The target was a pentatricopeptide repeat-containing protein from a flowering plant. Its binding site lay near the N-terminus, on a helical surface and the adjoining loops.

Target sequence: MASKGMSPNATSYNLFFRVFSWSNDLRNSWDFYGRMMDAGCLPNTQSCMFLIKLFKRNEKVEMALQLWNDMVEKGFGSYILVSDVLFDLLCDMGKLVEAEKCFLQMVEKGQKPSNVSFRRIKVLMELAKKHDAIQNLSEKMAIFGSSIRAPESMDEKECSDPVPSL

The starting design was a 79-residue minibinder: MKLPLFNLNLEQFLELGRYLKKVLKKRKAKDIKAYQDKEEKLIIIKYKDKNGKEGKIEIEYDSSIPEEWIEEFFKVFEQ

Computed backbone of the complex, before any changes:
Amino acid sequence: MASKGMSPNATSYNLFFRVFSWSNDLRNSWDFYGRMMDAGCLPNTQSCMFLIKLFKRNEKVEMALQLWNDMVEKGFGSYILVSDVLFDLLCDMGKLVEAEKCFLQMVEKGQKPSNVSFRRIKVLMELAKKHDAIQNLSEKMAIFGSSIRAPESMDEKECSDPVPSL
Amino acid sequence: MKLPLFNLNLEQFLELGRYLKKVLKKRKAKDIKAYQDKEEKLIIIKYKDKNGKEGKIEIEYDSSIPEEWIEEFFKVFEQ
Repeated sequence: MASKGMSPNATSYNLFFRVFSWSNDLRNSWDFYGRMMDAGCLPNTQSCMFLIKLFKRNEKVEMALQLWNDMVEKGFGSYILVSDVLFDLLCDMGKLVEAEKCFLQMVEKGQKPSNVSFRRIKVLMELAKKHDAIQNLSEKMAIFGSSIRAPESMDEKECSDPVPSL
Repeated sequence: MKLPLFNLNLEQFLELGRYLKKVLKKRKAKDIKAYQDKEEKLIIIKYKDKNGKEGKIEIEYDSSIPEEWIEEFFKVFEQ
């Protein structure tokens, strides 16, 4: 009901995620995330952004990957907005295997990774001499740009609601 | 920082207040004042950070929050 955006539990959890992001309180954020998931209350994009930014700030790769895996498995949040932060974290921490996996998961869901994230991943893969992986990712990205066999909408205004000034 | 309130009971609401005060004290915030703006339906907490810069927290509420809960909230900040 209503554009109030109310799952009452999701709204209450977002209040606390905002407070914990402001206070840099990783322990309580993780605890409340766990409670939210155990209660079957799915986070929205705002929840995910508070969490992923907090995890990146604290260099918590495992927590960021768990959030991402939950998003993919249960279908919540914005893959595009969260992945920009996640790929920055994974690349900063040299987690190329994990970055490749998350990239392919996005592509499988029909979501285009940003060109910035793609280039950054490619540079690191070149340094690691992972040329087969680079070719695989490049082929997957070409699918979004190709219109020869299946015309794609080339209006890259795709997605969902990027909030540019955040 | 803006905080929309929904579906909290009184104890959760007071716990939020205690948590916010604890964080501000840990950060050595000074001149902490809490007050209500009834027209905008806000609880406003103003403070000065350790560098003397002004900060504020705005808590948005609706008519489901009784006035006596807001009075109890202010008592948390007075102690």

Every structure and outcome here reflects how a predictive model saw the interface, and none came from a laboratory measurement.

At the start, the binder's N-terminal loop lay across target Thr11, Ser12, Leu15, Arg18, Val19 and Trp22. In the binder's first helix, Tyr19 rested against target Val19, Phe20 and Ser23 and hydrogen-bonded to Ser23 and Asp25. Binder Val23, Leu24, Arg27 and Ile57 gathered around target Trp22. Each candidate was made from the running best and compared with it, and its edits were carried forward only where stated.

The first candidate, Y19F, was expected to hurt severely. The edit removed the hydroxyl available for bonding to target Ser23 and Asp25, and the binder could no longer be placed with confidence. In this starting context, those bonds may have held the helix in position.

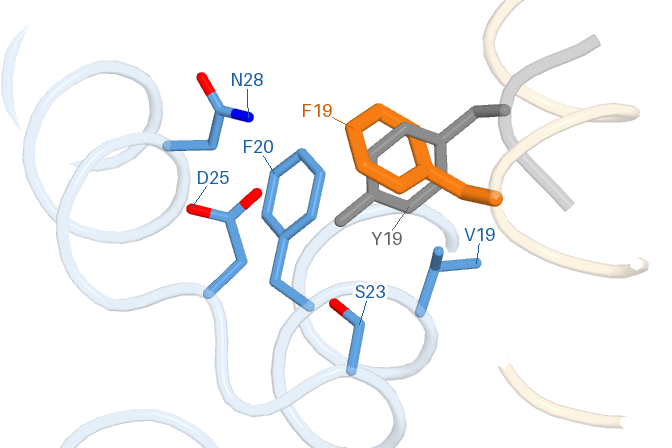
Y19F beside target Val19, Phe20, Ser23 and Asp25, with the old side chain in gray, the new one in orange and target residues in blue. Throughout, dashed lines are the polar contacts of just the one model drawn; the discussion ignores those that don't recur across predictions.

Together, L5Y and L16V were expected to hurt. Binder Leu5, in the loop, had touched target Leu15, whereas tyrosine found no lasting partner. Val16 in the first helix did reach target Leu15, but binder Phe6 left target Thr11 and binder Arg27 lost its bond to target Trp22. Neither edit could be blamed alone.

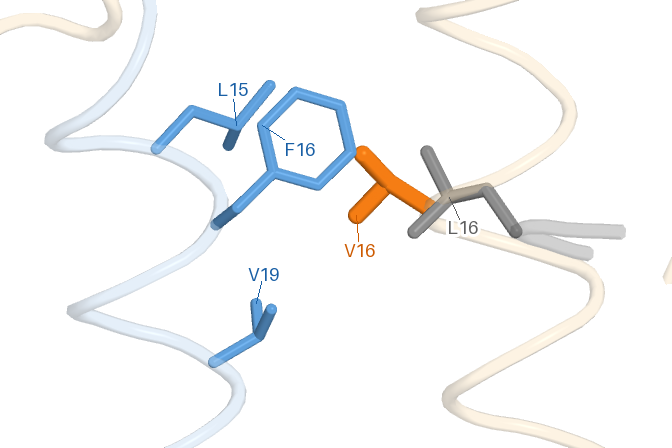
L16V with target Leu15, Phe16 and Val19.

R27E, in the first helix, was also expected to hurt. Arginine had hydrogen-bonded to the backbone of target Trp22, while glutamate lay against target Val163 in a different binding arrangement. A shorter, negative side chain probably suited the original site poorly, since it cannot donate a hydrogen bond and target Asp25 is nearby.

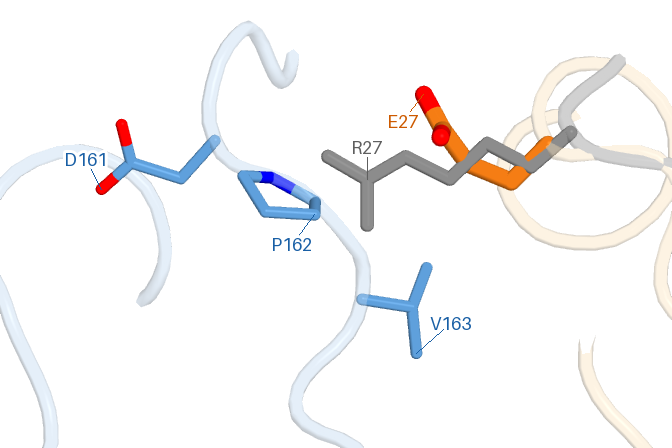
R27E near target Asp161, Pro162 and Val163, with the old binder laid onto the new pose.

The combination of K2Y, V23T and Y47I was expected to hurt badly. Binder position 2 lost its backbone hydrogen bond to target Arg18, and position 47, on the second strand, lost a faint contact with target Trp22. Threonine at binder position 23 only grazed target Trp22 and Ser23, perhaps because it is more polar than valine. The binder shifted and its Met1 and Leu3 lost packing, so the cause may have been shared.

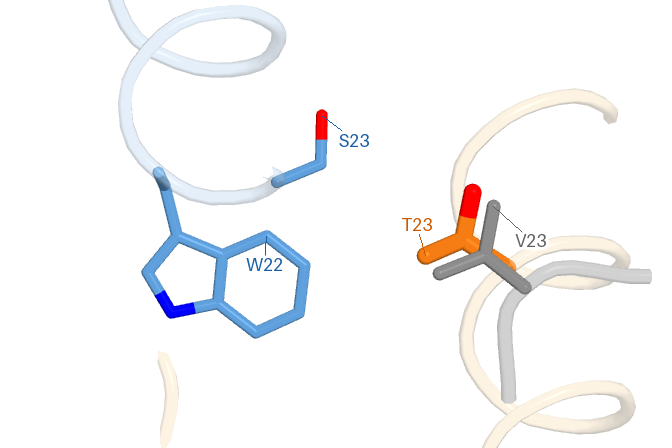
V23T with target Trp22 and Ser23.

The candidate carrying K26R and E60P was expected to help, and it became the running best. Neither position, in the first helix and third strand respectively, held a steady contact with the target before or after. Elsewhere, binder Pro4 and Phe6 settled onto target Leu15, and Phe6 left target Thr11. These contacts did not clearly explain the gain.

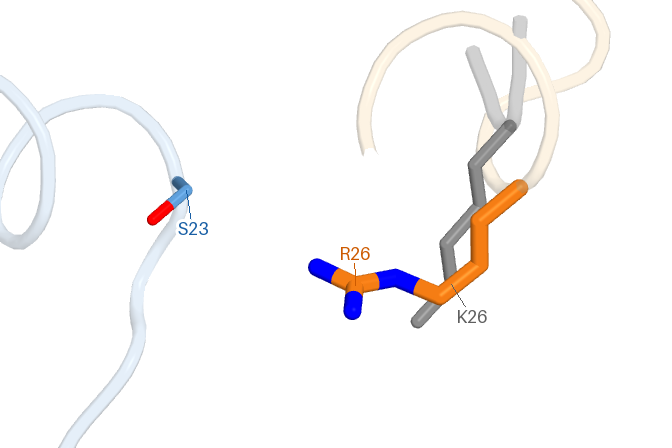
K26R with target Ser23.

Pairing K2Y with L5Y was expected to make little difference. The binder loop again lost its backbone bond to target Arg18, while position 5 exchanged a glancing contact with target Thr11 for packing against target Ala2. The bond may have been dispensable, or the new contact may have offset its loss.

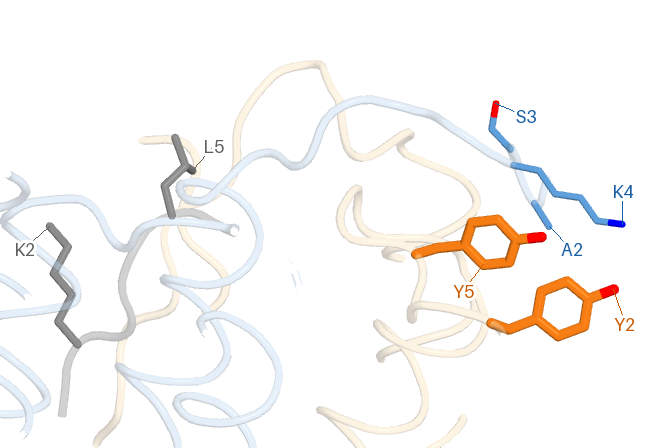
L5Y and K2Y near target Ala2, Ser3 and Lys4, with the old binder laid onto the new pose.

L16M was expected neither to help nor to hurt. Methionine kept leucine's contacts with target Leu15 and Val19 and added Phe16. The binder shifted, with its Met1 moving from target Arg18 and Trp22 to Phe20 and Asn28. One set of largely nonpolar contacts seemed to have replaced another of similar value.

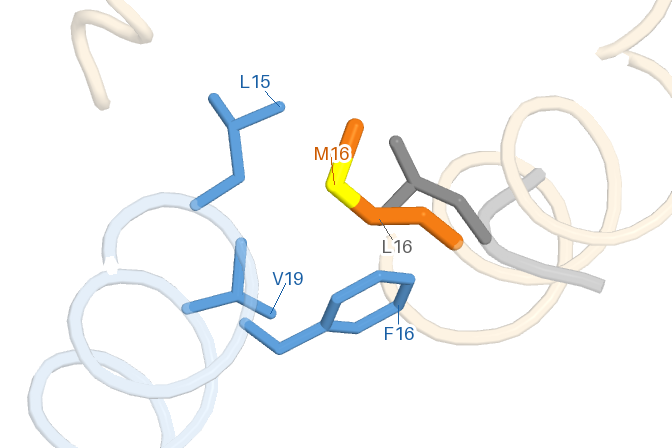
L16M with target Leu15, Phe16 and Val19.

Q12M, in the first helix, was expected to help and was carried forward. Glutamine had made no stable contact, but methionine lay against target Pro8, Ser12, Tyr13 and Phe16. Its flexible, nonpolar chain plausibly fitted among the proline and aromatic rings better than an amide could. As the binder shifted, its Phe6 regained target Thr11 and a backbone bond to Ser12, and its Asn7 met target Asn9.

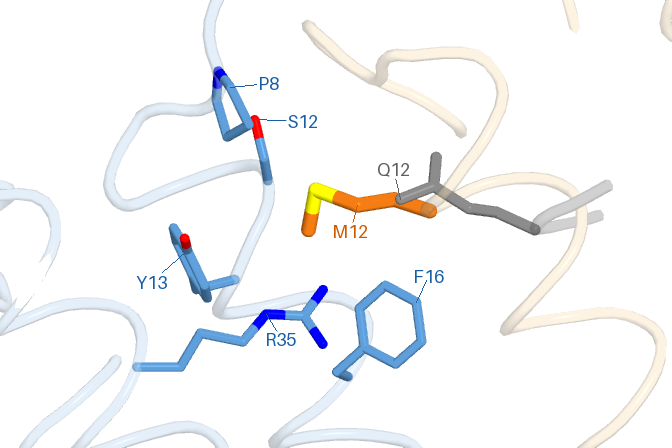
Q12M with target Pro8, Ser12, Tyr13 and Phe16.

N7S with R27N was expected to hurt. Serine in the binder loop kept the backbone bond to target Ser12 but gave up asparagine's packing against target Met6 and Asn9. Binder Asn27 was apparently too short to reach target Trp22 as arginine had, and binder Phe6 let go of target Thr11 and Ser12. Either edit could have been responsible.

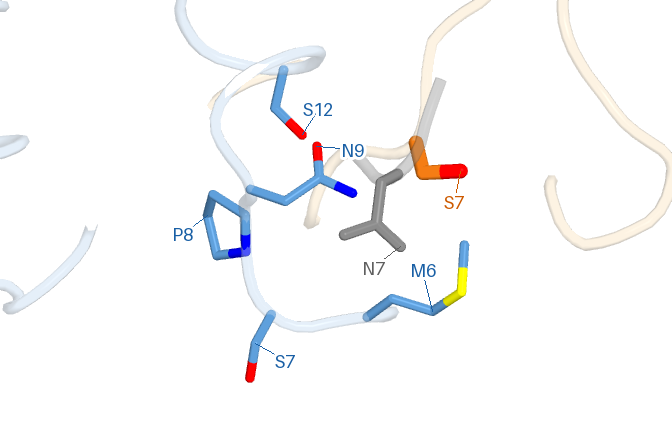
N7S with target Met6, Ser7, Pro8, Asn9 and Ser12.

A candidate combining M12Q, R18K and S64T was expected to hurt. Binder positions 18 and 64 had no steady target contact in either form. The restored Gln12 only brushed target Phe16 and abandoned Pro8, Ser12 and Tyr13. Because the opposite edit had been favorable alone, losing methionine was the likeliest cause.

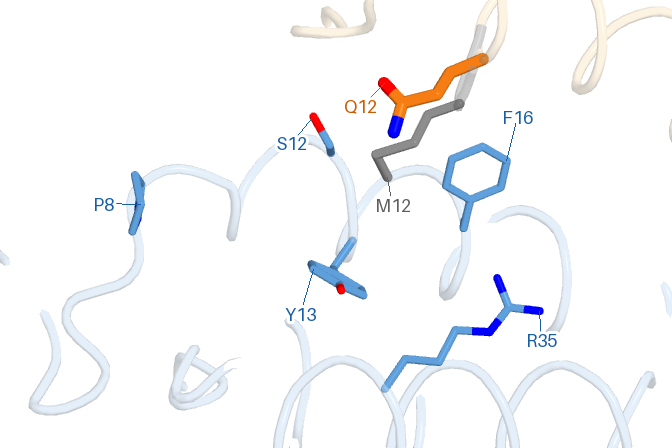
M12Q with target Pro8, Ser12, Tyr13 and Phe16.

Y19F, V23A and E67D together were expected to help, and all three entered the running best. Binder Tyr19 had bonded to target Ser23 and Asp25, whereas Phe19 sat among target Phe16, Phe20, Asn28 and Phe32, a largely aromatic patch suited to a nonpolar ring. Binder Ala23 kept contact with target Trp22, and binder Leu20 and Leu24 gained target Val19 and Trp22 respectively. Asp67, in the binder's second helix, made no steady contact. Since Y19F alone had fared so poorly, context evidently mattered. The smaller alanine may have let the helix settle differently, although the edits retained earlier could also have contributed.

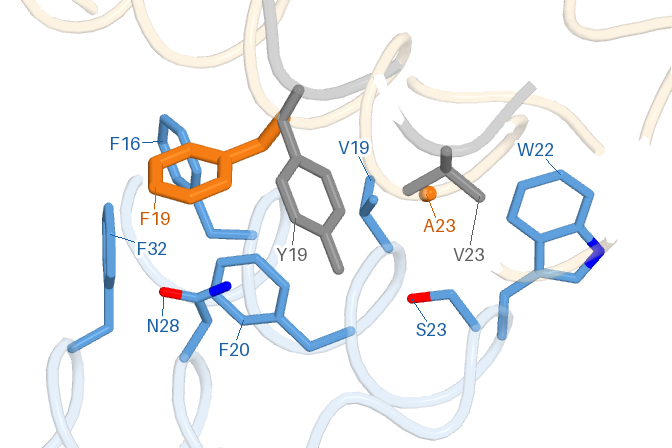
Y19F and V23A with target Phe16, Phe20, Trp22, Ser23, Asn28 and Phe32.

On its own, M12Y was expected to hurt. Tyrosine kept contact with target Phe16 but lost Pro8 and Tyr13. Its rigid ring probably could not follow this surface as methionine did, suggesting that shape mattered alongside nonpolar character.

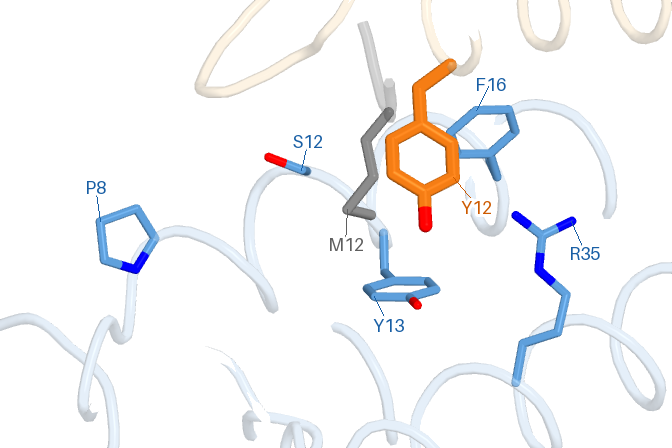
M12Y with target Pro8, Ser12, Tyr13 and Phe16.

The loop edits L5I and L8S were expected to hurt. Binder position 5 remained at the fringe of target Leu15. Binder Leu8 had rested on target Ser12 and Leu15, whereas serine only skimmed Ser12 and the target stretch from Gly5 to Pro8. The backbone bonds from binder Phe6 and Asn7 to target Ser12 also disappeared. Leu8 may therefore have anchored the loop, though it was not changed in isolation.

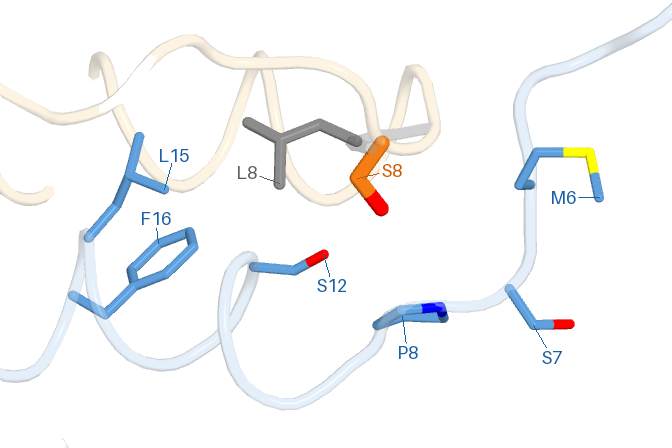
L8S with target Met6, Ser7, Pro8, Ser12 and Leu15.

Taken together, L3N, F19Q and R26N were expected to hurt. Binder Asn3 lost leucine's packing against target Arg18 and Val19. Binder Gln19 kept target Phe16 and Phe20 and hydrogen-bonded to Asn28, but lost Phe32. In the running best, binder Arg26 had come to form a salt bridge with target Asp25 and hydrogen bonds to the backbone of Ser23 and Asn24, none of which asparagine retained. The binder shifted, and new contacts, including a salt bridge from its Lys22 to target Asp25, apparently did not compensate.

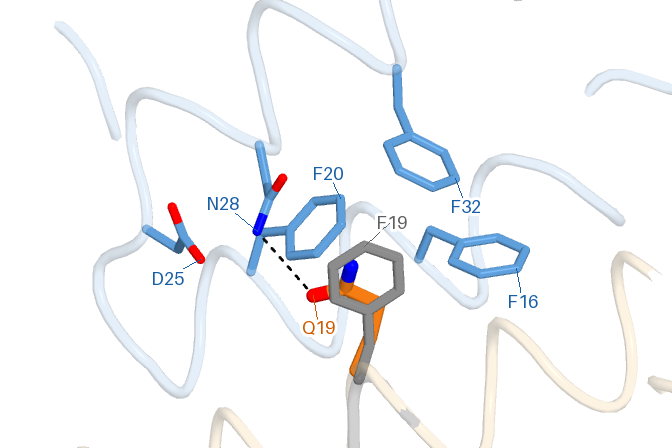
F19Q near target Phe16, Phe20, Asn28 and Phe32, with the old binder laid onto the new pose.

No real change was expected from P4N, F6S and R27K. Binder position 4 stayed marginal to target Leu15. Binder Ser6 lost target Asn9 but kept Thr11 and the backbone bond to Ser12, which needs no aromatic ring. Binder Lys27 lay against target Trp22 and Ser23 without arginine's hydrogen bond, suggesting that a long, positive side chain was sufficient.

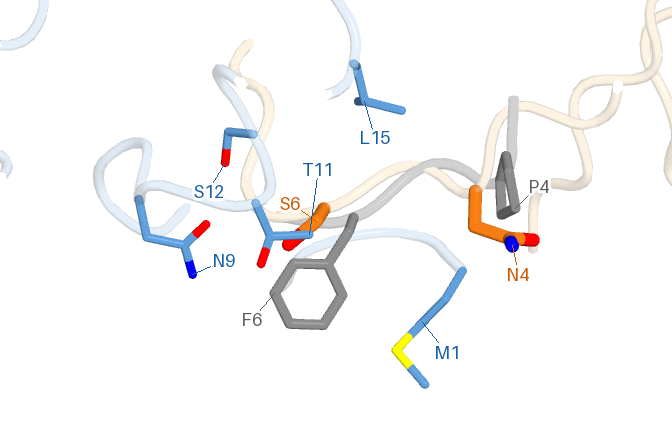
F6S and P4N with target Asn9, Thr11, Ser12 and Leu15.

The candidate with F6S, F19Y and R27K was expected to be about neutral. Binder Ser6 hydrogen-bonded to target Thr11, and binder Lys27 reproduced arginine's contacts. Binder Tyr19 occupied the same aromatic patch as phenylalanine and did not return to target Ser23 and Asp25. In this setting the ring seemed to matter more than the hydroxyl.

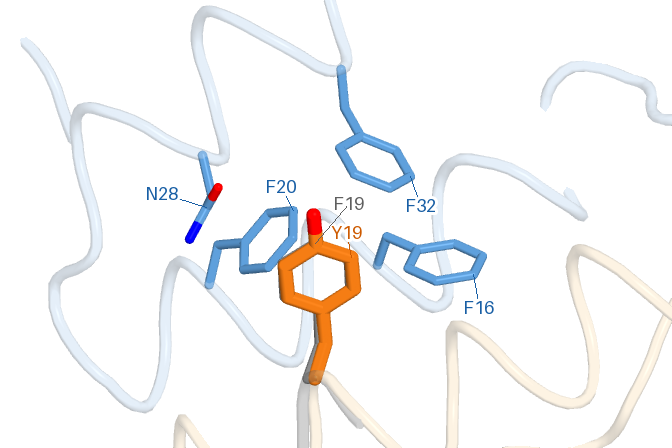
F19Y with target Phe16, Phe20, Asn28 and Phe32.

L5V was expected to have little effect. Leucine had only grazed target Leu15, and valine made no lasting contact. Binder Phe6 lost its contacts with target Thr11 and Ser12 without evident cost, so those losses alone probably did not explain the earlier setbacks.

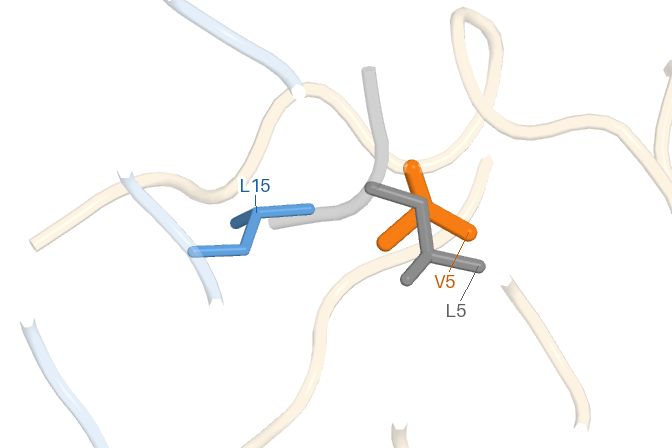
L5V with target Leu15.

The overall best design carried Q12M, Y19F, V23A, K26R, E60P and E67D. Together these edits were expected to help greatly relative to the start, and the interface was predicted with confidence.

Final sequence: MKLPLFNLNLEMFLELGRFLKKALKRRKAKDIKAYQDKEEKLIIIKYKDKNGKEGKIEIPYDSSIPDEWIEEFFKVFEQ

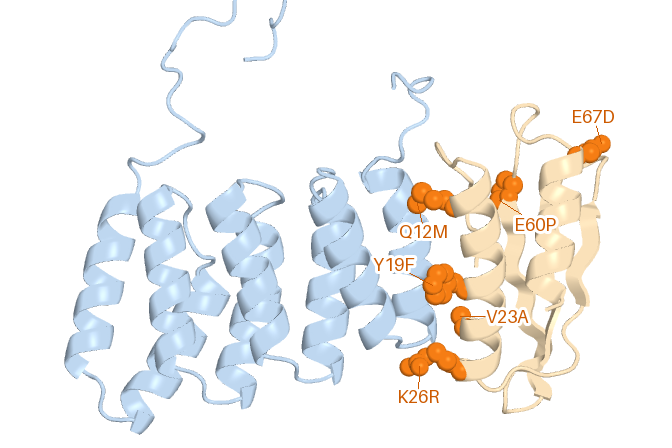
The whole final complex, with the target in pale blue, the binder in pale orange and side chains that differ from the start as orange spheres.

For this target, the predictions favored a binder helix with a largely nonpolar face. It carried a flexible methionine at position 12 against target Pro8, Tyr13 and Phe16, and an aromatic ring at position 19 against target Phe16, Phe20 and Phe32. Phenylalanine and tyrosine both served at 19 in designs with alanine at 23. Binder Leu20 covered target Val19, while binder Met1, Ala23, Leu24, Tyr47 and Ile57 surrounded target Trp22. At the polar edge, the favored designs had long, positive side chains at binder positions 26 and 27, near target Trp22 through Asp25. Binder Glu15 paired with target Arg35, although no edit tested it.

In the binder loop, the predictions favored keeping Leu3, Asn7 and Leu8, with backbone bonding to target Ser12, while positions 4 to 6 were more tolerant. They disfavored glutamine or tyrosine at binder position 12, glutamate at 27, and removal of the Tyr19 hydroxyl in the starting context. On the weaker evidence of combined edits, they also disfavored polar replacements for binder Leu3, Leu8, Val23 and the ring at 19, and a short asparagine at 26 or 27.